The target was a lipocalin-like domain protein from Burkholderiales, possibly one domain of a longer chain: MAWEQFYDDGRHIFPLGKDVEGYIQYDPDNRMACMLFSASRQKFSSIGPWDASAEERAAAFGSMIAYAGSFSVNGDVVSHHVELSAFPNWKESTLKRRIEVSGGQNLVLVARMEEGTTEARTARLTWRRS

The starting design was a 90-residue minibinder: MTKEELEKEVEKFKAKIKKTAEQAPGASKEKSNELWDFLEKKIEDFKEKLEEKGVDEEIIEEVIEELDKTMIISMIKNGNITFEFSPFNN

The two are predicted to dock like this:
């Protein structure tokens, strides 16, 4: 199981590698939170989180996704209405995911990313109920 | 079982799944997991019924996928559900 991205030009990548951990929670009152981390993230050599080198901080940021907000569902599309995000540009945006199923009752979230650019791609992320 | 009869039974079951999920607002995570397990069992019972009636296996697989999708969507909308990243590709 992996977070996979299939570029329209044929590239196939694993943005966080093949060893990933994370959670997505859908709460009552339409609240949600999502986080994903590469399982191989390196500990900083610094004592505090803001004392790390620029290189260490960039590597840590590049190996995770985290955001939270509200959600709505219309048909087979869930919309994540982002209020807080590690990537600042997603704050107050809506991230749409198509809902699919696999392997019995696993949730698959499917998204189109960067439409209309050379980086256009389909992201697929498979989740198990816990 | 005719194609028309199957389609009618599937739509009735989808409606029942949705209605069942809608009657658990504010449920705890534990109650939501219990409801999920209940619906999962009902879908399995329906699968067995179709097998007993001799419905083609490929058709059964398509129907079960549709019912699973309906259940998952309904539980996301109404329940208290956590998913974790799946650690294996089976």

The site lay along the target's β-strands and neighbouring loops. The binder's second helix faced target Gln105 and Arg129, its third helix crossed a patch including target Tyr26, Phe71, Ile99 and Leu107, and its C-terminal strand ran between target Ile24 and Arg128. Nothing was measured experimentally, and all structures and effects on binding were computational predictions. Each variant was compared with the template, the best design at that point, which was initially the starting design.

G79E changed a binder loop glycine that only grazed target Tyr26, Asp27 and Pro28. The variant matched the template in silico. Glutamate remained just as peripheral, so its charge apparently found no partner.

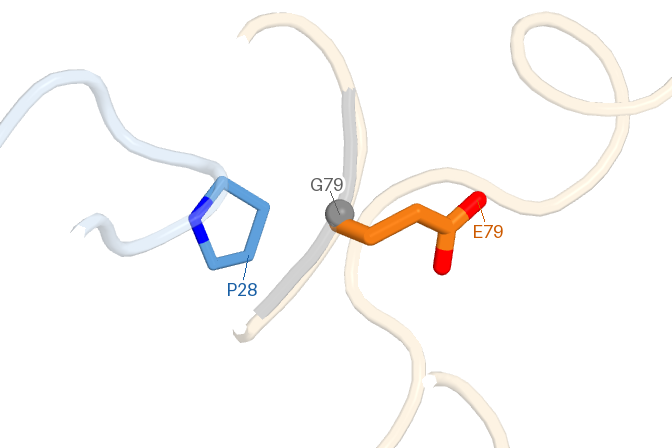
G79E beside target Pro28, with the old side chain in gray, the new one in orange and target residues in blue. The close-ups each come from a single predicted structure, whose polar contacts are dashed; the text follows the consensus of the predictions, so the two can differ.

F83W enlarged a strand residue that packed against target Ile24, Tyr26, Leu107, Trp127, Arg128 and Arg129, and paired with the backbone of Ile24. Computed performance was essentially unchanged. Tryptophan kept all these contacts, suggesting that the site had room for a larger ring but gained little from it.

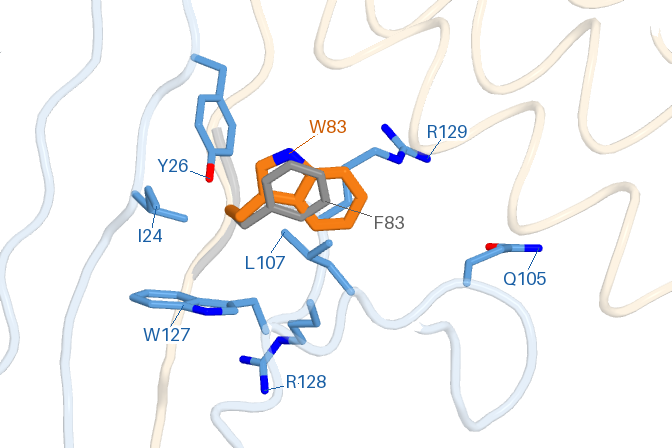
F83W among target Ile24, Tyr26, Gln105, Leu107, Trp127, Arg128 and Arg129.

In I81S, serine replaced a loop residue whose backbone hydrogen-bonded to target Gln25 and Tyr26. This variant was level with the template in silico. Ser81 lost those bonds, but binder Phe88 gained packing on target Asn106, Thr126 and Trp127, which may have compensated.

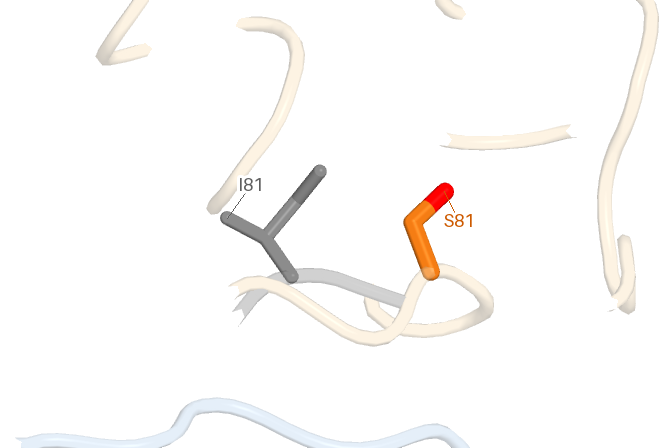
I81S, with the old binder laid onto the new pose and no target residue close enough to be drawn.

G79S returned to the glycine at the edge of target residues 26 to 28. It made no clear difference in silico. Ser79 formed a backbone hydrogen bond with target Asp29, an interaction that did not require the new hydroxyl.

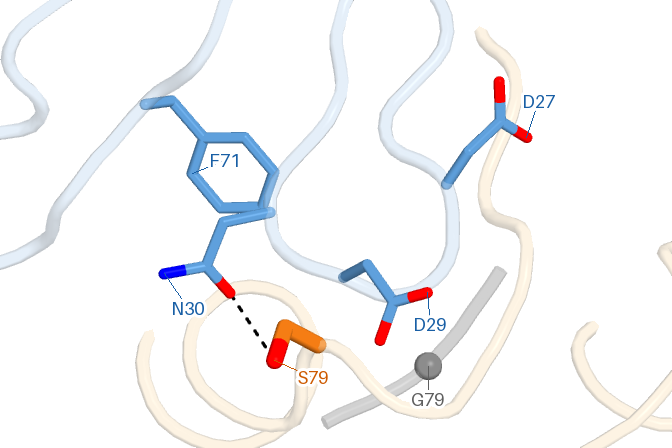
G79S near target Asp27, Asp29, Asn30 and Phe71, with the old binder laid onto the new pose.

S86D introduced a charge at a strand serine in marginal contact with target Met1, Thr126, Trp127 and Arg128. The variant underperformed in silico, although Asp86 packed on target Arg128 and formed a salt bridge with it. The contacts did not explain this, but aspartate is generally poorly suited to β-strands and costly to strip of water.

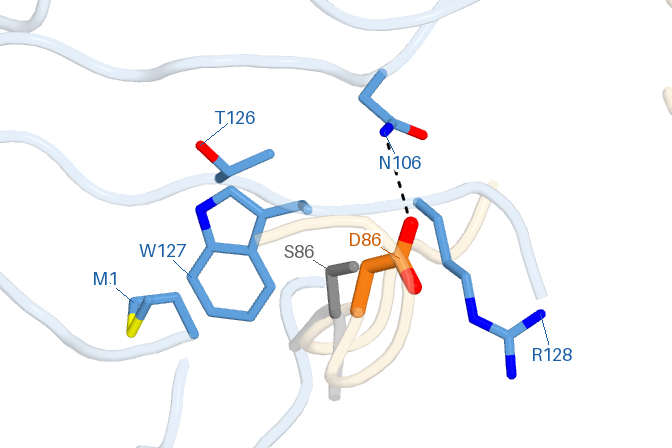
S86D with target Met1, Asn106, Thr126, Trp127 and Arg128.

I76S shortened a third-helix side chain that rested on target Tyr26, Phe71 and Leu107. It underperformed the template in silico by a wide margin, and the complex could not be modelled with confidence. A small hydroxyl-bearing residue presumably left this hydrophobic patch unfilled, removing an anchor for the helix.

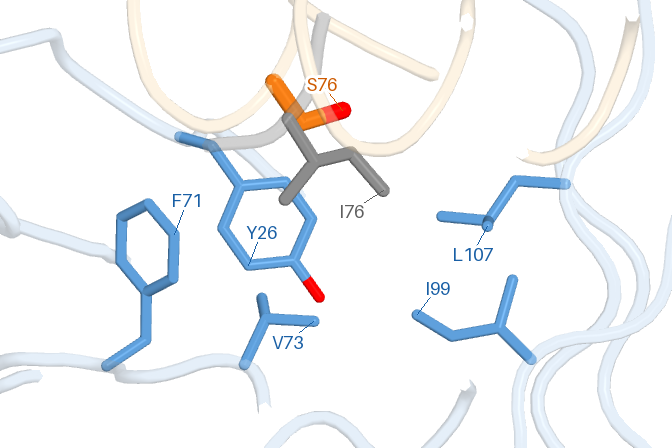
I76S with target Tyr26, Phe71, Val73, Ile99 and Leu107.

K77M removed the charge from the adjacent lysine, which lay against target Val73. Variant and template were comparable in silico. Methionine made the same contact, implying that the aliphatic part of lysine had been sufficient.

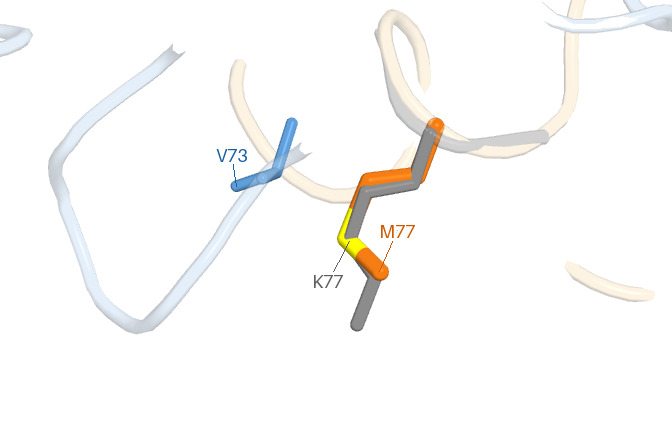
K77M beside target Val73.

W36L replaced the second-helix tryptophan that hydrogen-bonded to target Gln105 and packed on Arg129. In silico, the result was underperformance. Leucine still touched Arg129 but had no group to bond with Gln105, and binder Asn33 also lost its hydrogen bond to Arg129. Linking the two target residues probably required a longer side chain with a hydrogen-bond donor.

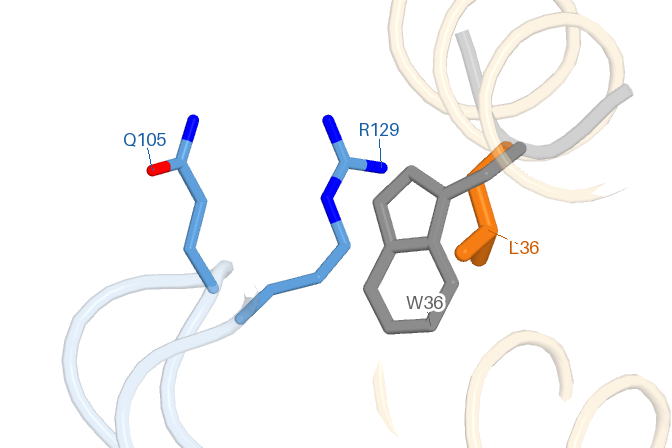
W36L with target Gln105 and Arg129.

M71D placed an acid in the third helix, where methionine had packed against target Gln105. This variant underperformed in silico. Asp71 made no stable target contact, and the hydrogen bonds from binder Asn33 and Trp36 disappeared. Since other variants shed the methionine's contact without penalty, the likelier cause was a short, charged residue unsettling the helices.

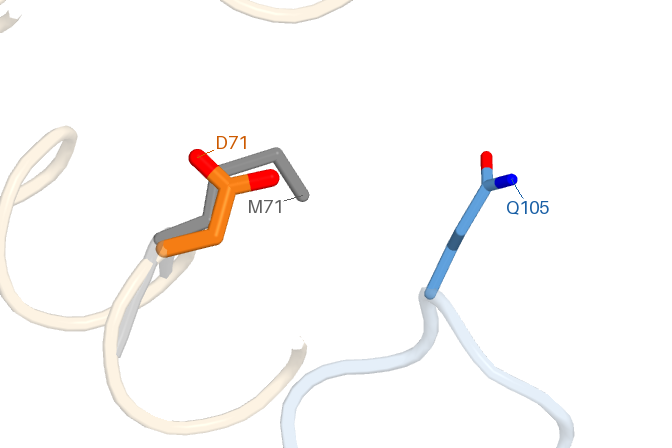
M71D near target Gln105.

F83Q exchanged the ring lodged among target Ile24, Tyr26, Leu107 and residues 127 to 129 for a polar amide. The variant held even with the template in silico. Gln83 lost the packing and paired with the backbone of target Tyr26 instead of Ile24, while binder Phe88 gained contacts with target Ala2, Thr126 and Trp127. The strand appeared to have slid into an alternative pairing that offset the loss.

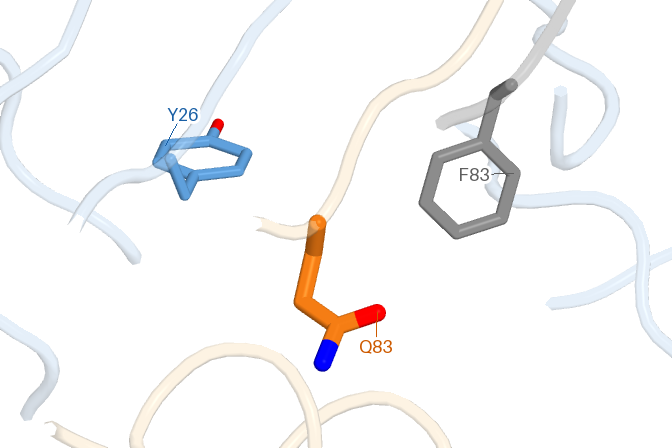
F83Q beside target Tyr26, with the old binder laid onto the new pose.

D68R reversed the charge of a third-helix residue that packed on and hydrogen-bonded to target Gln105. The substitution was neutral in silico. Arginine lay against target Val101 and Gly104 instead, suggesting that the original bond was replaceable.

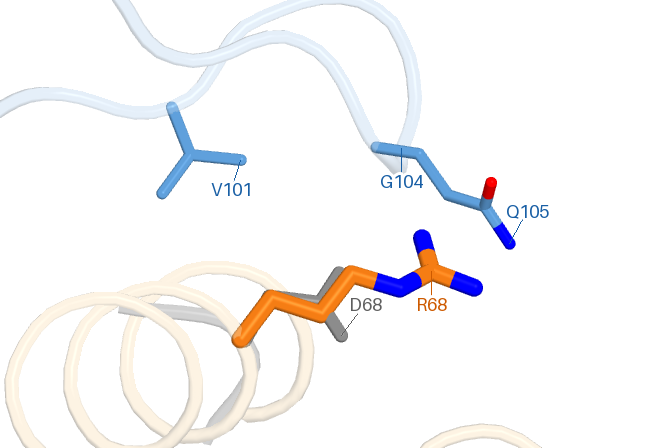
D68R with target Val101, Gly104 and Gln105.

K77Q put a neutral amide in place of the lysine resting on target Val73. Performance in silico stayed about the same. Glutamine preserved the contact, as methionine had, so a long, flexible side chain seemed adequate regardless of charge.

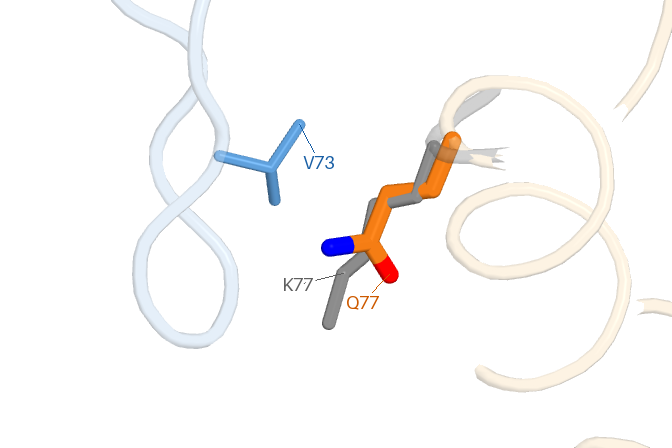
K77Q beside target Val73.

I73H substituted an imidazole for the third-helix isoleucine packed against target Asp76 and Ile99. The variant underperformed severely in silico and yielded no reliable bound arrangement. A flat, polar ring probably could not reproduce the close aliphatic fit against Ile99, even with an acidic residue nearby.

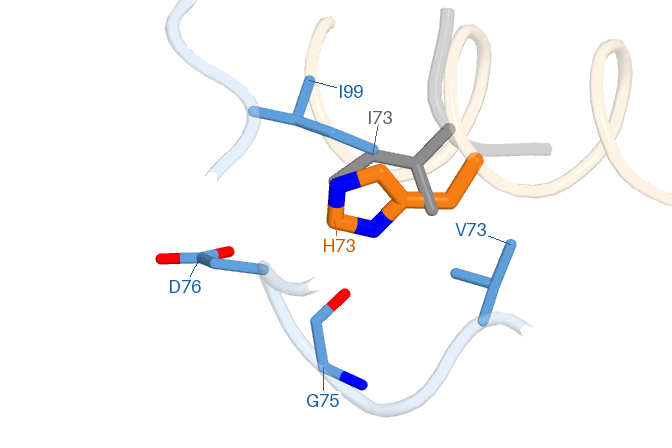
I73H with target Val73, Gly75, Asp76 and Ile99.

G79V added a branched side chain to the loop glycine skirting target Tyr26, Asp27 and Pro28. It underperformed the template in silico. Valine itself hardly engaged the target, but binder Trp36 and Asp68 both lost their hydrogen bonds to target Gln105. Given that glutamate and serine were tolerated, β-branching may have restricted the loop's conformation.

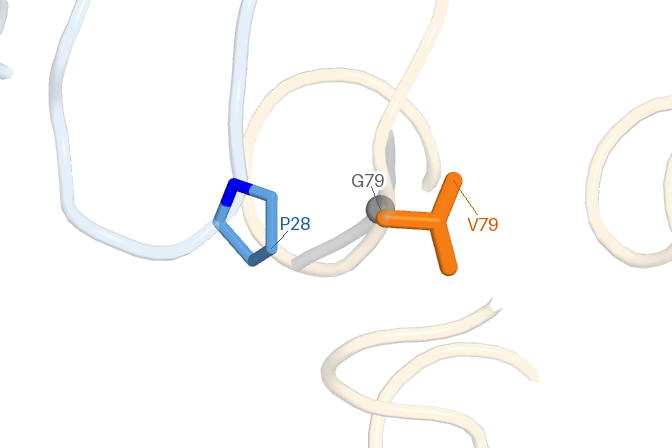
G79V beside target Pro28.

W36Y offered a different aromatic residue in place of the tryptophan that bonded to target Gln105 and packed on Arg129. This variant outperformed the starting design in silico and became the template. Tyrosine hydrogen-bonded to the backbone of Gln105 and packed against both target residues, while binder Glu84 and Phe88 gained hydrogen bonds to target Ser130 and Ala2, respectively. A single ring tipped with a hydroxyl apparently fitted better than either the bulkier indole or the nonpolar leucine.

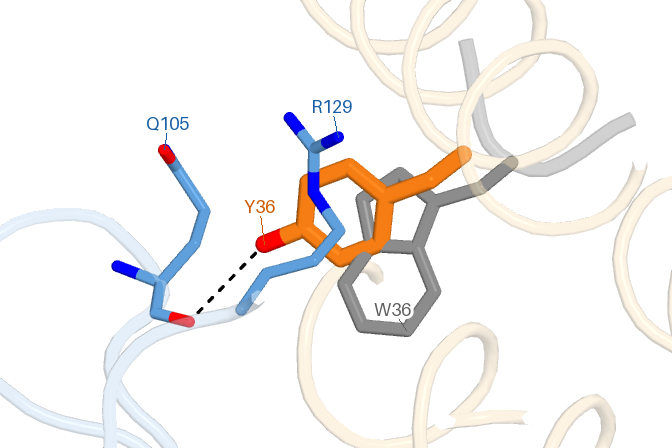
W36Y with target Gln105 and Arg129.

E40L, made on the W36Y template, replaced a glutamate one helical turn away that packed on target Gln105. It outperformed that template in silico and was carried forward. Leucine kept the contact, and binder Ile76 regained packing on target Leu107, which had lapsed. Leucine plausibly covered Gln105 without the cost of partly burying a charge.

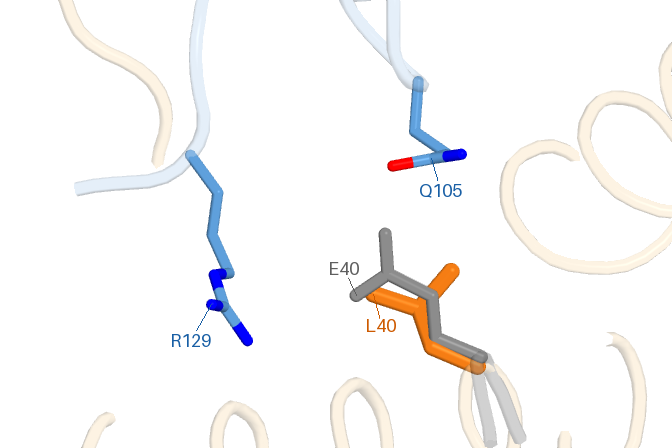
E40L with target Gln105 and Arg129.

E65L altered a third-helix glutamate that, in the W36Y/E40L template, scarcely reached target Val101. The variant underperformed in silico. Leu65 did pack on Val101, but the hydrogen bond from binder Tyr36 moved from the backbone of target Gln105 to that of Gly104, and binder Asn33 lost its bond to target Ser130. The added contact may have drawn the helices out of a better position.

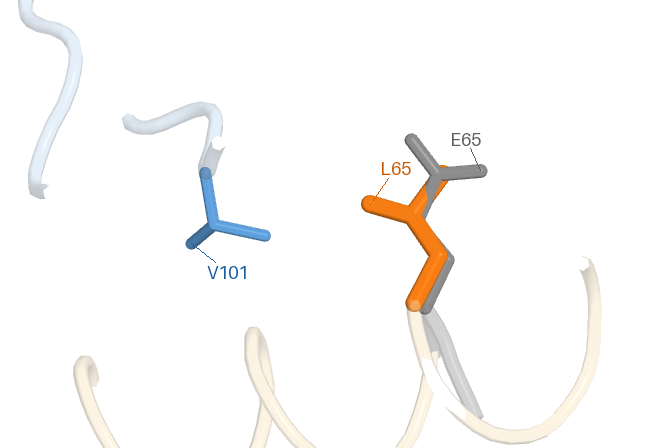
E65L beside target Val101.

N33D acidified a second-helix asparagine that packed on target Arg129, bonded to it through its own backbone, and hydrogen-bonded to the backbone of Ser130. Relative to the template, it underperformed in silico. Aspartate formed a salt bridge with Arg129 but lost the Ser130 bond, and binder Tyr36 lost its bond to target Gln105. Asparagine's ability to donate a hydrogen bond was probably worth more than another acid near an arginine already paired with binder Asp37.

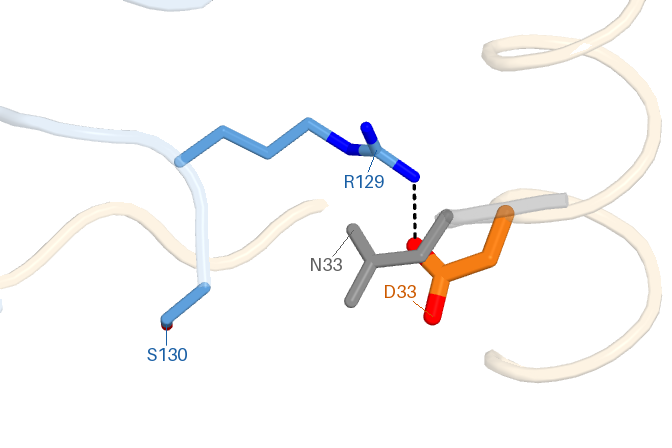
N33D with target Arg129 and Ser130.

Y36W restored tryptophan, now alongside binder Leu40, where tyrosine had spanned target Gln105 and Arg129. The reversion underperformed in silico. The binder shifted, with Trp36 bonding to the backbone of target Gly104, Leu40 moving from Gln105 to Gly104, and Gly79 losing its backbone bonds to target Asp29 and Asn30. This supported the inference that tyrosine held the helix in a more favourable position.

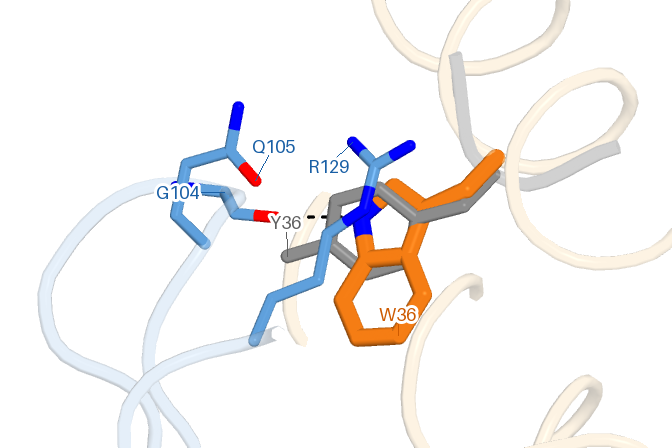
Y36W with target Gly104, Gln105 and Arg129.

The best design overall was W36Y/E40L, which outperformed the starting design in silico and had a confidently predicted interface: MTKEELEKEVEKFKAKIKKTAEQAPGASKEKSNELYDFLLKKIEDFKEKLEEKGVDEEIIEEVIEELDKTMIISMIKNGNITFEFSPFNN

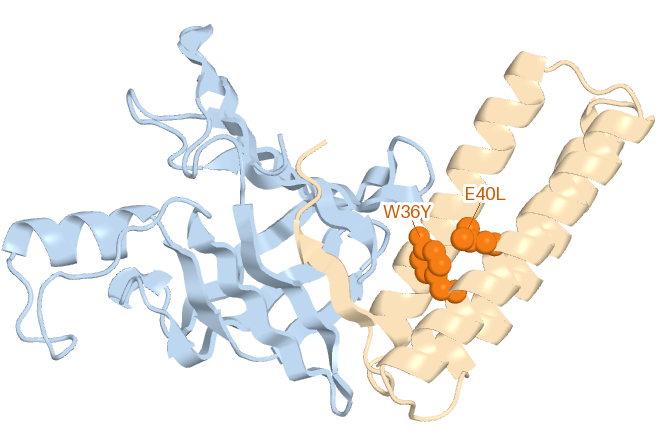
The final complex, with the target in pale blue, the binder in pale orange and the side chains that differ from the start as orange spheres.

Although the C-terminal strand was unchanged in sequence, its modelled pairing had moved by two residues. Binder Phe85 occupied the site among target Ile24, Leu107 and Trp127 first held by Phe83, and binder Phe88 packed on target Asn106 and residues 126 to 128. A similar slide could explain the tolerance of F83Q.

Taken together, the predictions favoured a binder anchored by aliphatic side chains, with Ile73 against target Ile99 and Ile76 against target Tyr26, Phe71 and Leu107. Polar replacements at these two positions were the most damaging substitutions. On the second helix, they favoured tyrosine at 36 to link target Gln105 and Arg129, leucine at 40 to cover Gln105, and a neutral amide at 33 beside Arg129 and Ser130, with Asp37 supplying the salt bridge. The strand contributed backbone pairing and aromatic packing, while binder positions 68, 77, 81 and 83 accepted the changes tried on the starting design. The predictions argued against aspartate at 33, 71 or 86, valine at 79, and leucine at 36 or 65. A new salt bridge or hydrophobic contact was not enough on its own to improve predicted binding, particularly when the hydrogen bonds around target Gln105 and Ser130 were disturbed.